Fitting a minibinder to the surface of ribonuclease HIII

A protein surface that mixes oily and charged side chains poses a double problem: a binder has to cover the nonpolar patches without stranding polar groups away from water. The site here, on the RNase H type-2 domain of Bacillus anthracis ribonuclease HIII, set leucines, prolines and tyrosines among lysines and glutamines. All structures and outcomes below were predicted computationally, and none was tested by experiment.

Target sequence: MSIVGSDEVGTGDFFGPMTVVAVYVDAKQIPLLKELGVKDSKNLNDEQITAIAKQLLHVVPYSSLVLHNEKYNELFDKGNNQGKLKALLHNKAITNLLAKIAPTKPEGVLIDQFTQPDTYYKYLAKQKQVQRENVYFATKGESVHLAVAAASILARYSFVKQFNELSKKAGMPLPKGAGKQVDIAAAKLIQKLGKERLPEFVKLHFANTEKAFRLLK

Starting minibinder, 84 residues: MIEVKLDEETKQAVREALEEAKAKTGEELALAFLAAFIRRYSAKQKYDPLDNDSLKPGSGRYAFFELGPNGLSEVQKAFVKQVE

Computed backbone of the complex, before any changes:
Amino acid sequence: MSIVGSDEVGTGDFFGPMTVVAVYVDAKQIPLLKELGVKDSKNLNDEQITAIAKQLLHVVPYSSLVLHNEKYNELFDKGNNQGKLKALLHNKAITNLLAKIAPTKPEGVLIDQFTQPDTYYKYLAKQKQVQRENVYFATKGESVHLAVAAASILARYSFVKQFNELSKKAGMPLPKGAGKQVDIAAAKLIQKLGKERLPEFVKLHFANTEKAFRLLK
Amino acid sequence: MIEVKLDEETKQAVREALEEAKAKTGEELALAFLAAFIRRYSAKQKYDPLDNDSLKPGSGRYAFFELGPNGLSEVQKAFVKQVE
């Protein structure tokens, strides 16, 4: 099957953006993607992801979106939540990609499921362009079709690149995730750059924000 | 026939990919050639834009990466011709 797949990266990380990628995979390209090592991205390290992503950029049509920290925090302050932000980004990446590959039409659109389908469309109720036809949802979507695996790889590659740029901007290494190491790094970042700049680097709504301030007291 | 002009880095990637794949035939040849080419070509690129509007079905760039059952495509053969 020739389909569009989409996935997102960064939702569980205190530092860094949210990235979403949609990818079109022609059925005839599936053997080549397998040969390039396209797999479930959770089993690959950052170096392996980077190598495969650099190859995929030349092979598959895609649309890539980055929601940077300041805009993320602004949207969250306006009453959005992660589920709604994911839905907005997935739909936009998908509709952008469909416009790019026109007049070619995929046989389906597979979204790596992050919420119930009814909730996904509820989040999109005010959007002018919503892809509804031939849209399917699956948890572990990369095991259903390589288009989701390719999307996962490209989204993670985008996240790693943006994260490295963010570490350079901070002038210090930033850890991934939302664990205790992240709290410590955030406290150091506040001491270094001031609390006014914290929204440039973090998703403020994470509990790590309060934990970091407690470490400074 | 429109002649495709390749830079030297691309020509070298084509030569090395063909040498690696030349013992194979049919679809196996095309697969091995494309995989070897992509690996070499992507490793040498200095810029890495995430948005590639020219890569779509019907474009020459997209056609280069299509697999056919009968070995190298006409587009792929045209690239090989430039390095022979």

At the start, the binder's second helix lay against target Leu32, Leu36 and Gln55. The following loop reached target Tyr62, Lys100 and Tyr157, and the third helix met target Gln29 and Val59. Each step mutated the best design so far, the incumbent.

The first step, N70K in the third helix, made the binder far less likely to bind, by the model. Asn70 had no stable contact with the target, yet with a positively charged lysine there the binder could not be placed reliably. The contacts did not explain why.

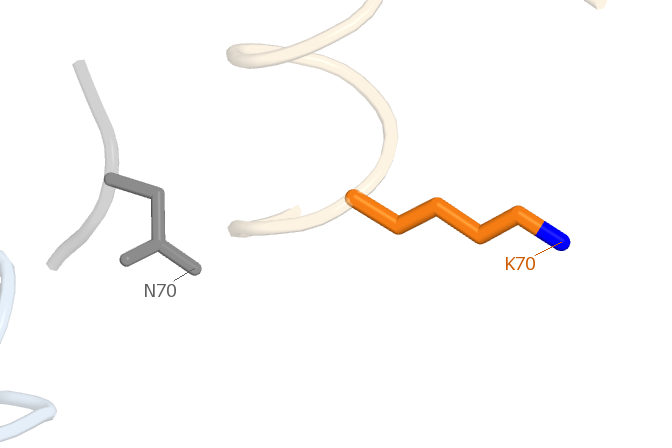
N70K, with the old binder overlaid on the new pose and no target residue close enough to draw; close-ups show old side chains in gray, new ones in orange and target residues in blue. In every panel, a dashed line is a polar contact in that particular model; the text follows the consensus of the predictions, so the two can differ.

Next came D48Y/L55F/F65I, and predicted binding became much less likely. In the binder's loop, Asp48 had hydrogen-bonded to target Tyr157 and Leu55 had rested on target His58 and Val59, the latter shared with third-helix Phe65. No dependable pose remained, and no single mutation could be blamed.

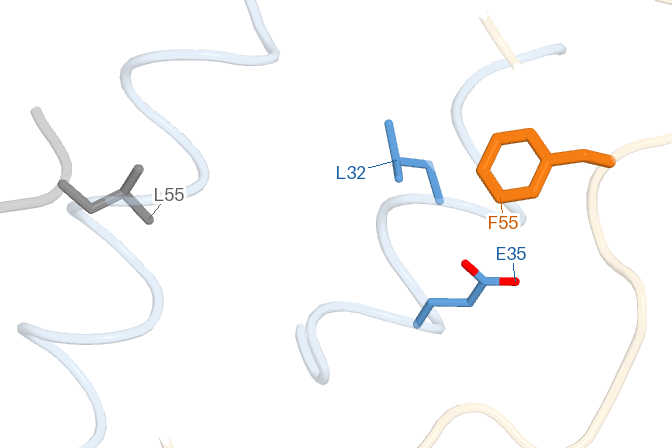
L55F with target Leu32 and Glu35, the old binder overlaid on the new pose.

With L50F in the loop, the model judged binding less likely. Leu50 had nestled among target Leu57, Tyr62, Tyr157 and Ser158. Phenylalanine also reached target Ser64 and Leu154, but the backbone hydrogen bonds from binder positions 49 and 50 to target Tyr62 disappeared. The larger ring may have pushed the loop out of alignment.

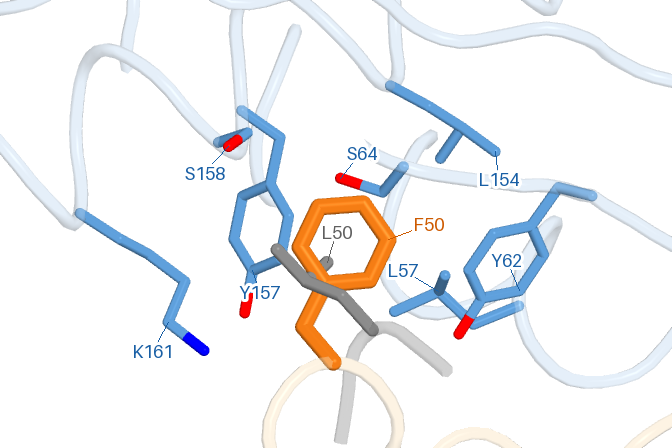
L50F among target Leu57, Tyr62, Ser64, Leu154, Tyr157 and Ser158.

N52M, also in the loop, left the modelled likelihood of binding about the same. Asparagine had grazed target Tyr62, whereas the nonpolar methionine lay against target His58. Binder Asp48 meanwhile lost its hold on target Tyr157, so gains and losses perhaps cancelled. The incumbent stayed.

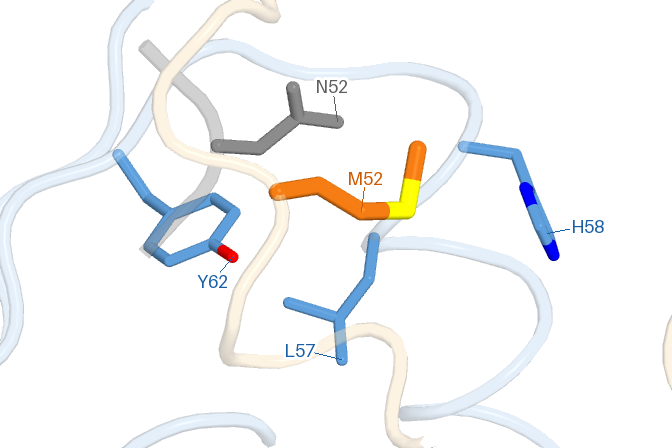
N52M beside target Leu57, His58 and Tyr62.

The Y41N/D53S/L55K variant was far less likely to bind, by the model. It removed a second-helix ring resting on target His58, a loop carboxylate paired with target Lys100, and the leucine covering target Val59. Any of these losses could have been why no reliable pose emerged.

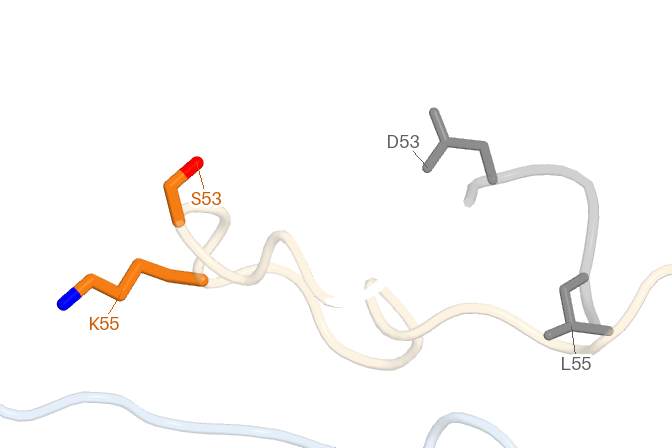
L55K and D53S, the old binder overlaid on the new pose, with no target residue close enough to draw.

P69S in the third helix sharply lowered the predicted chance of binding. Pro69 had made no consistent target contact, but the serine variant had no trustworthy placement. Proline restricts the backbone, so it may have helped hold the binder's local shape.

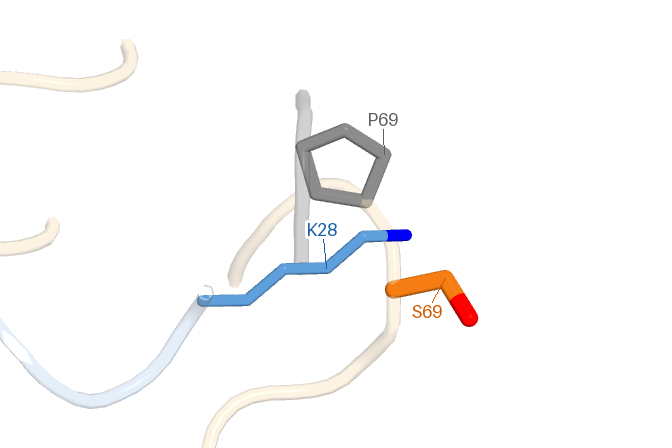
P69S near target Lys28, the old binder overlaid on the new pose.

Tried alone, L55F was probably less likely to bind in the model's view, and it was dropped. Leucine had touched both target His58 and Val59, while phenylalanine kept only His58. Binder Tyr62 gained some packing but lost its hydrogen bond to target Gln29. A flat ring possibly fitted this loop position less well than a branched chain.

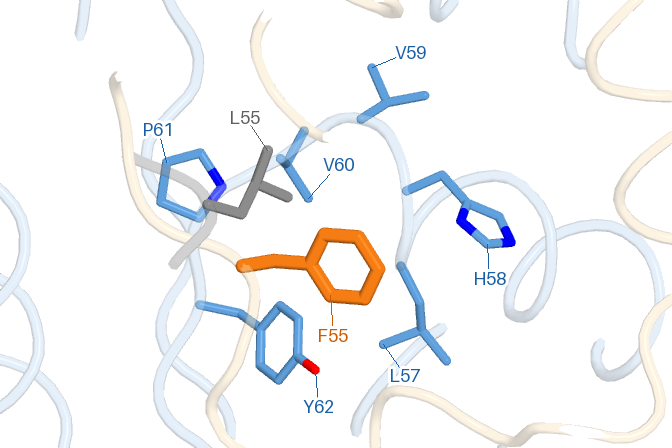
L55F beside the target stretch from Leu57 to Tyr62.

Y62Q in the binder's third helix made little difference to predicted binding and was not kept. Glutamine preserved the hydrogen bond to target Gln29 but gave up the ring's packing against Gln29 and Pro61. New contacts from binder Tyr47 to target Lys54 and Leu57 may have offset this and the loop's lost hydrogen bonds.

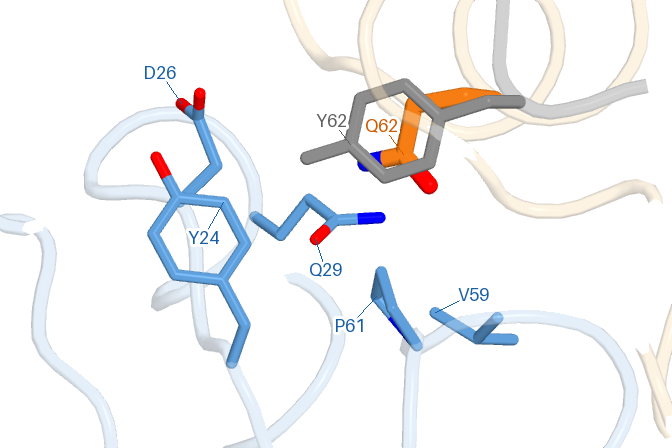
Y62Q with target Tyr24, Asp26, Gln29, Val59 and Pro61.

E27Y in the second helix made the design more likely to bind, by the model, and it became the incumbent. Both glutamate and tyrosine only brushed target Pro31, and nothing was gained elsewhere. An aromatic ring may suit a neighbouring proline better than a carboxylate does, but the contacts gave no clear explanation.

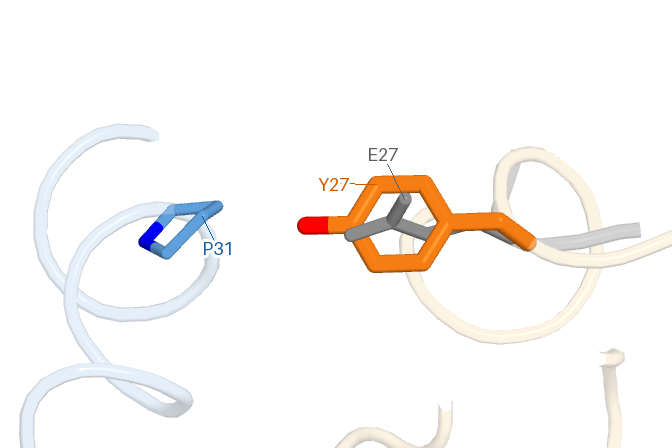
E27Y next to target Pro31.

On that background, L34A/S42A/N70K was predicted to be far less likely to bind. In the second helix, Leu34 had leaned on target Leu32 and Ser42 on target Gln55, while third-helix Asn70 had no regular partner. With no credible pose for the variant, the three effects could not be separated.

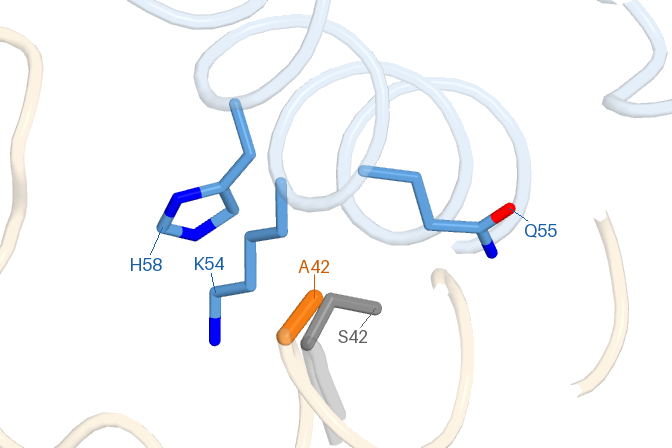
S42A with target Lys54, Gln55 and His58.

S42A/G60I/N70K was predicted to be far more likely to bind, and all three mutations were carried forward. Ala42 lay against target Gln55 as serine had. In the third helix, Ile60 just brushed target His58, where glycine had made no lasting contact, and Lys70 still had no partner. The larger change was a shift in pose: binder Ile38 reached target Val59, Asp53 engaged target Tyr62 and Lys100, and Leu55 left target His58. Replacing a flexible glycine might have reshaped the backbone, though this step alone could not assign credit.

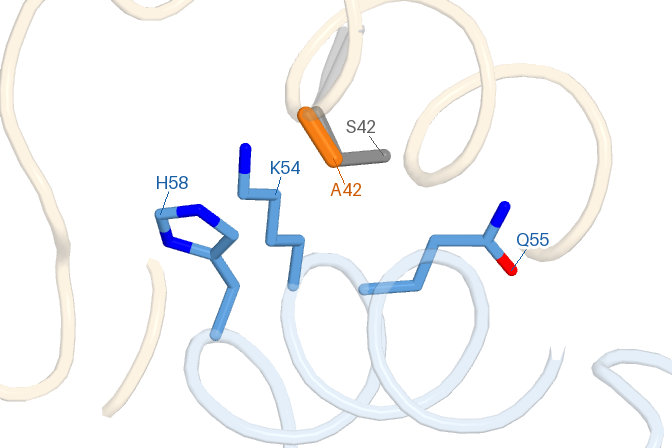
S42A alongside target Lys54, Gln55 and His58.

After D51W in the loop, the model rated binding much less likely. In the new incumbent, Asp51 formed a salt bridge with target Lys161. Tryptophan removed the charge and added considerable bulk, either of which might explain why the binder no longer settled into a clear position.

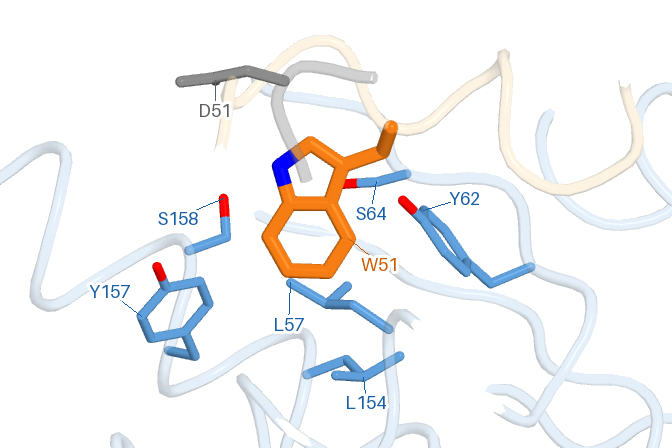
D51W with target Leu57, Tyr62, Leu154 and Tyr157, the old binder overlaid on the new pose.

A35V/F64Y/F65V cut the modelled likelihood of binding steeply. Second-helix Ala35 had sat against target Glu35. In the third helix, Phe64 had covered target Leu32 and Val59, and Phe65 had fitted among target Tyr24, Pro61, Ile101 and Thr104. Crowding at 35, a buried hydroxyl at 64 or a gap at 65 were all plausible causes, but the pose was too uncertain to tell.

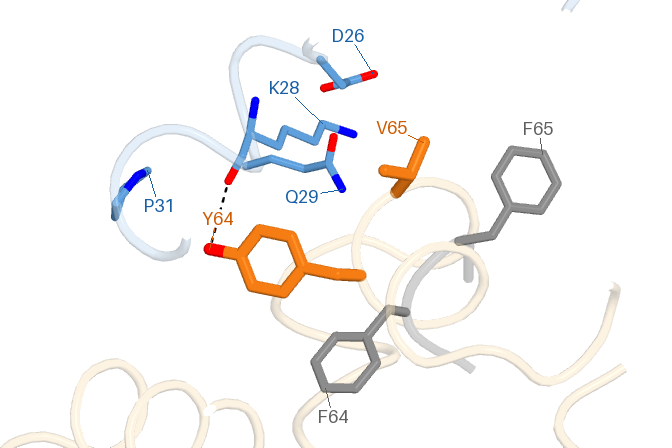
F65V and F64Y with target Asp26, Lys28, Gln29 and Pro31, the old binder overlaid on the new pose.

The model found I38N/Q45H/D51Q far less likely to bind and could not place it with confidence. Second-helix Ile38 had packed against target Leu36, Gln55 and Val59, a largely nonpolar setting that presumably suited asparagine poorly. In the loop, Gln45 had only skimmed target His58, while neutralizing Asp51 removed the charge partner of target Lys161. Each mutation's share remained unknown.

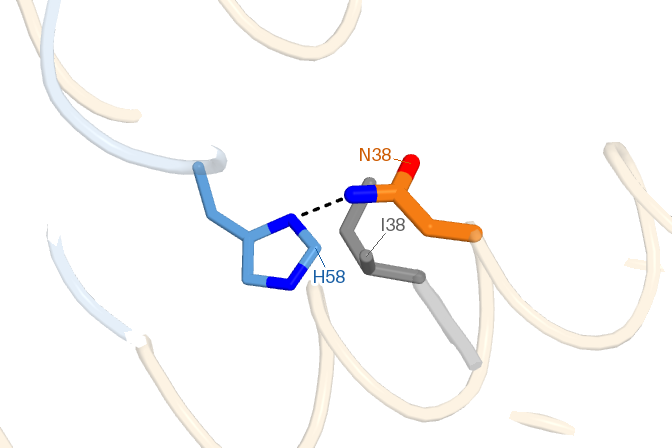
I38N with target His58, the old binder overlaid on the new pose.

L34A in the second helix raised the predicted likelihood of binding and was kept. Leucine had by now only grazed target Leu32, whereas alanine sat against it, perhaps because a smaller side chain let the helix approach. Binder Leu50 gained a backbone hydrogen bond to target Tyr62, although Phe64 lost one to target Gln29.

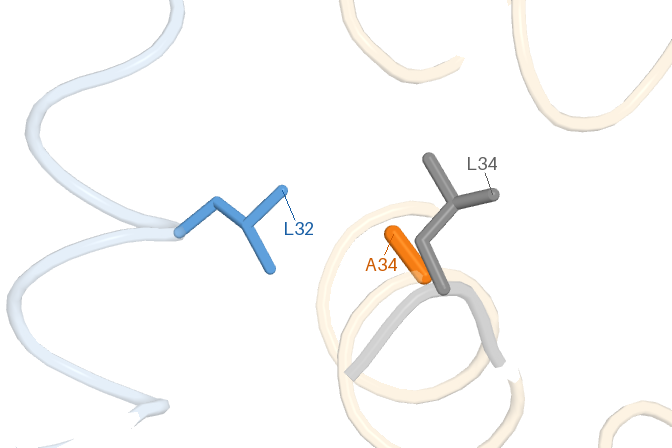
L34A against target Leu32.

The best design overall carried E27Y/L34A/S42A/G60I/N70K and was far more likely to bind than the start, by the model. Only G60I separated it from the rejected L34A/S42A/N70K variant, so Ile60 mattered greatly in that background. Since it hardly met the target, its effect was probably on the binder's shape.

Final sequence: MIEVKLDEETKQAVREALEEAKAKTGYELALAFAAAFIRRYAAKQKYDPLDNDSLKPGSIRYAFFELGPKGLSEVQKAFVKQVE

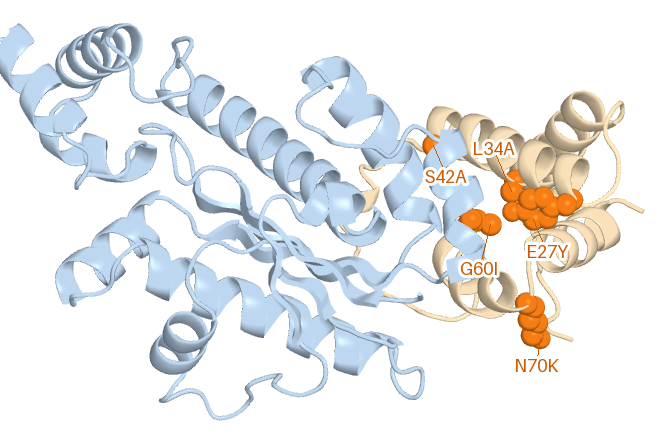
The final complex, with the target in pale blue, the binder in pale orange and side chains that differ from the start as orange spheres.

For this target, the predictions favored a second helix with a largely nonpolar face: Tyr27 by target Pro31, Leu31 and a small Ala34 on target Leu32, and Ile38 against target Leu36 and Val59. In the third helix they favored isoleucine over glycine at 60, with Phe64 covering target Leu32 and Val59 and Phe65 filling the patch around target Pro61 and Ile101.

In the loop, they favored leucine at 50, backbone hydrogen bonds to target Tyr62, and acidic side chains facing the lysines: Asp48 and Asp51 for target Lys161, and Asp53 for target Lys100. They argued against large rings at binder positions 50, 51 and probably 55, against serine in place of Pro69, and against combined mutations that stripped away nonpolar packing and salt bridges.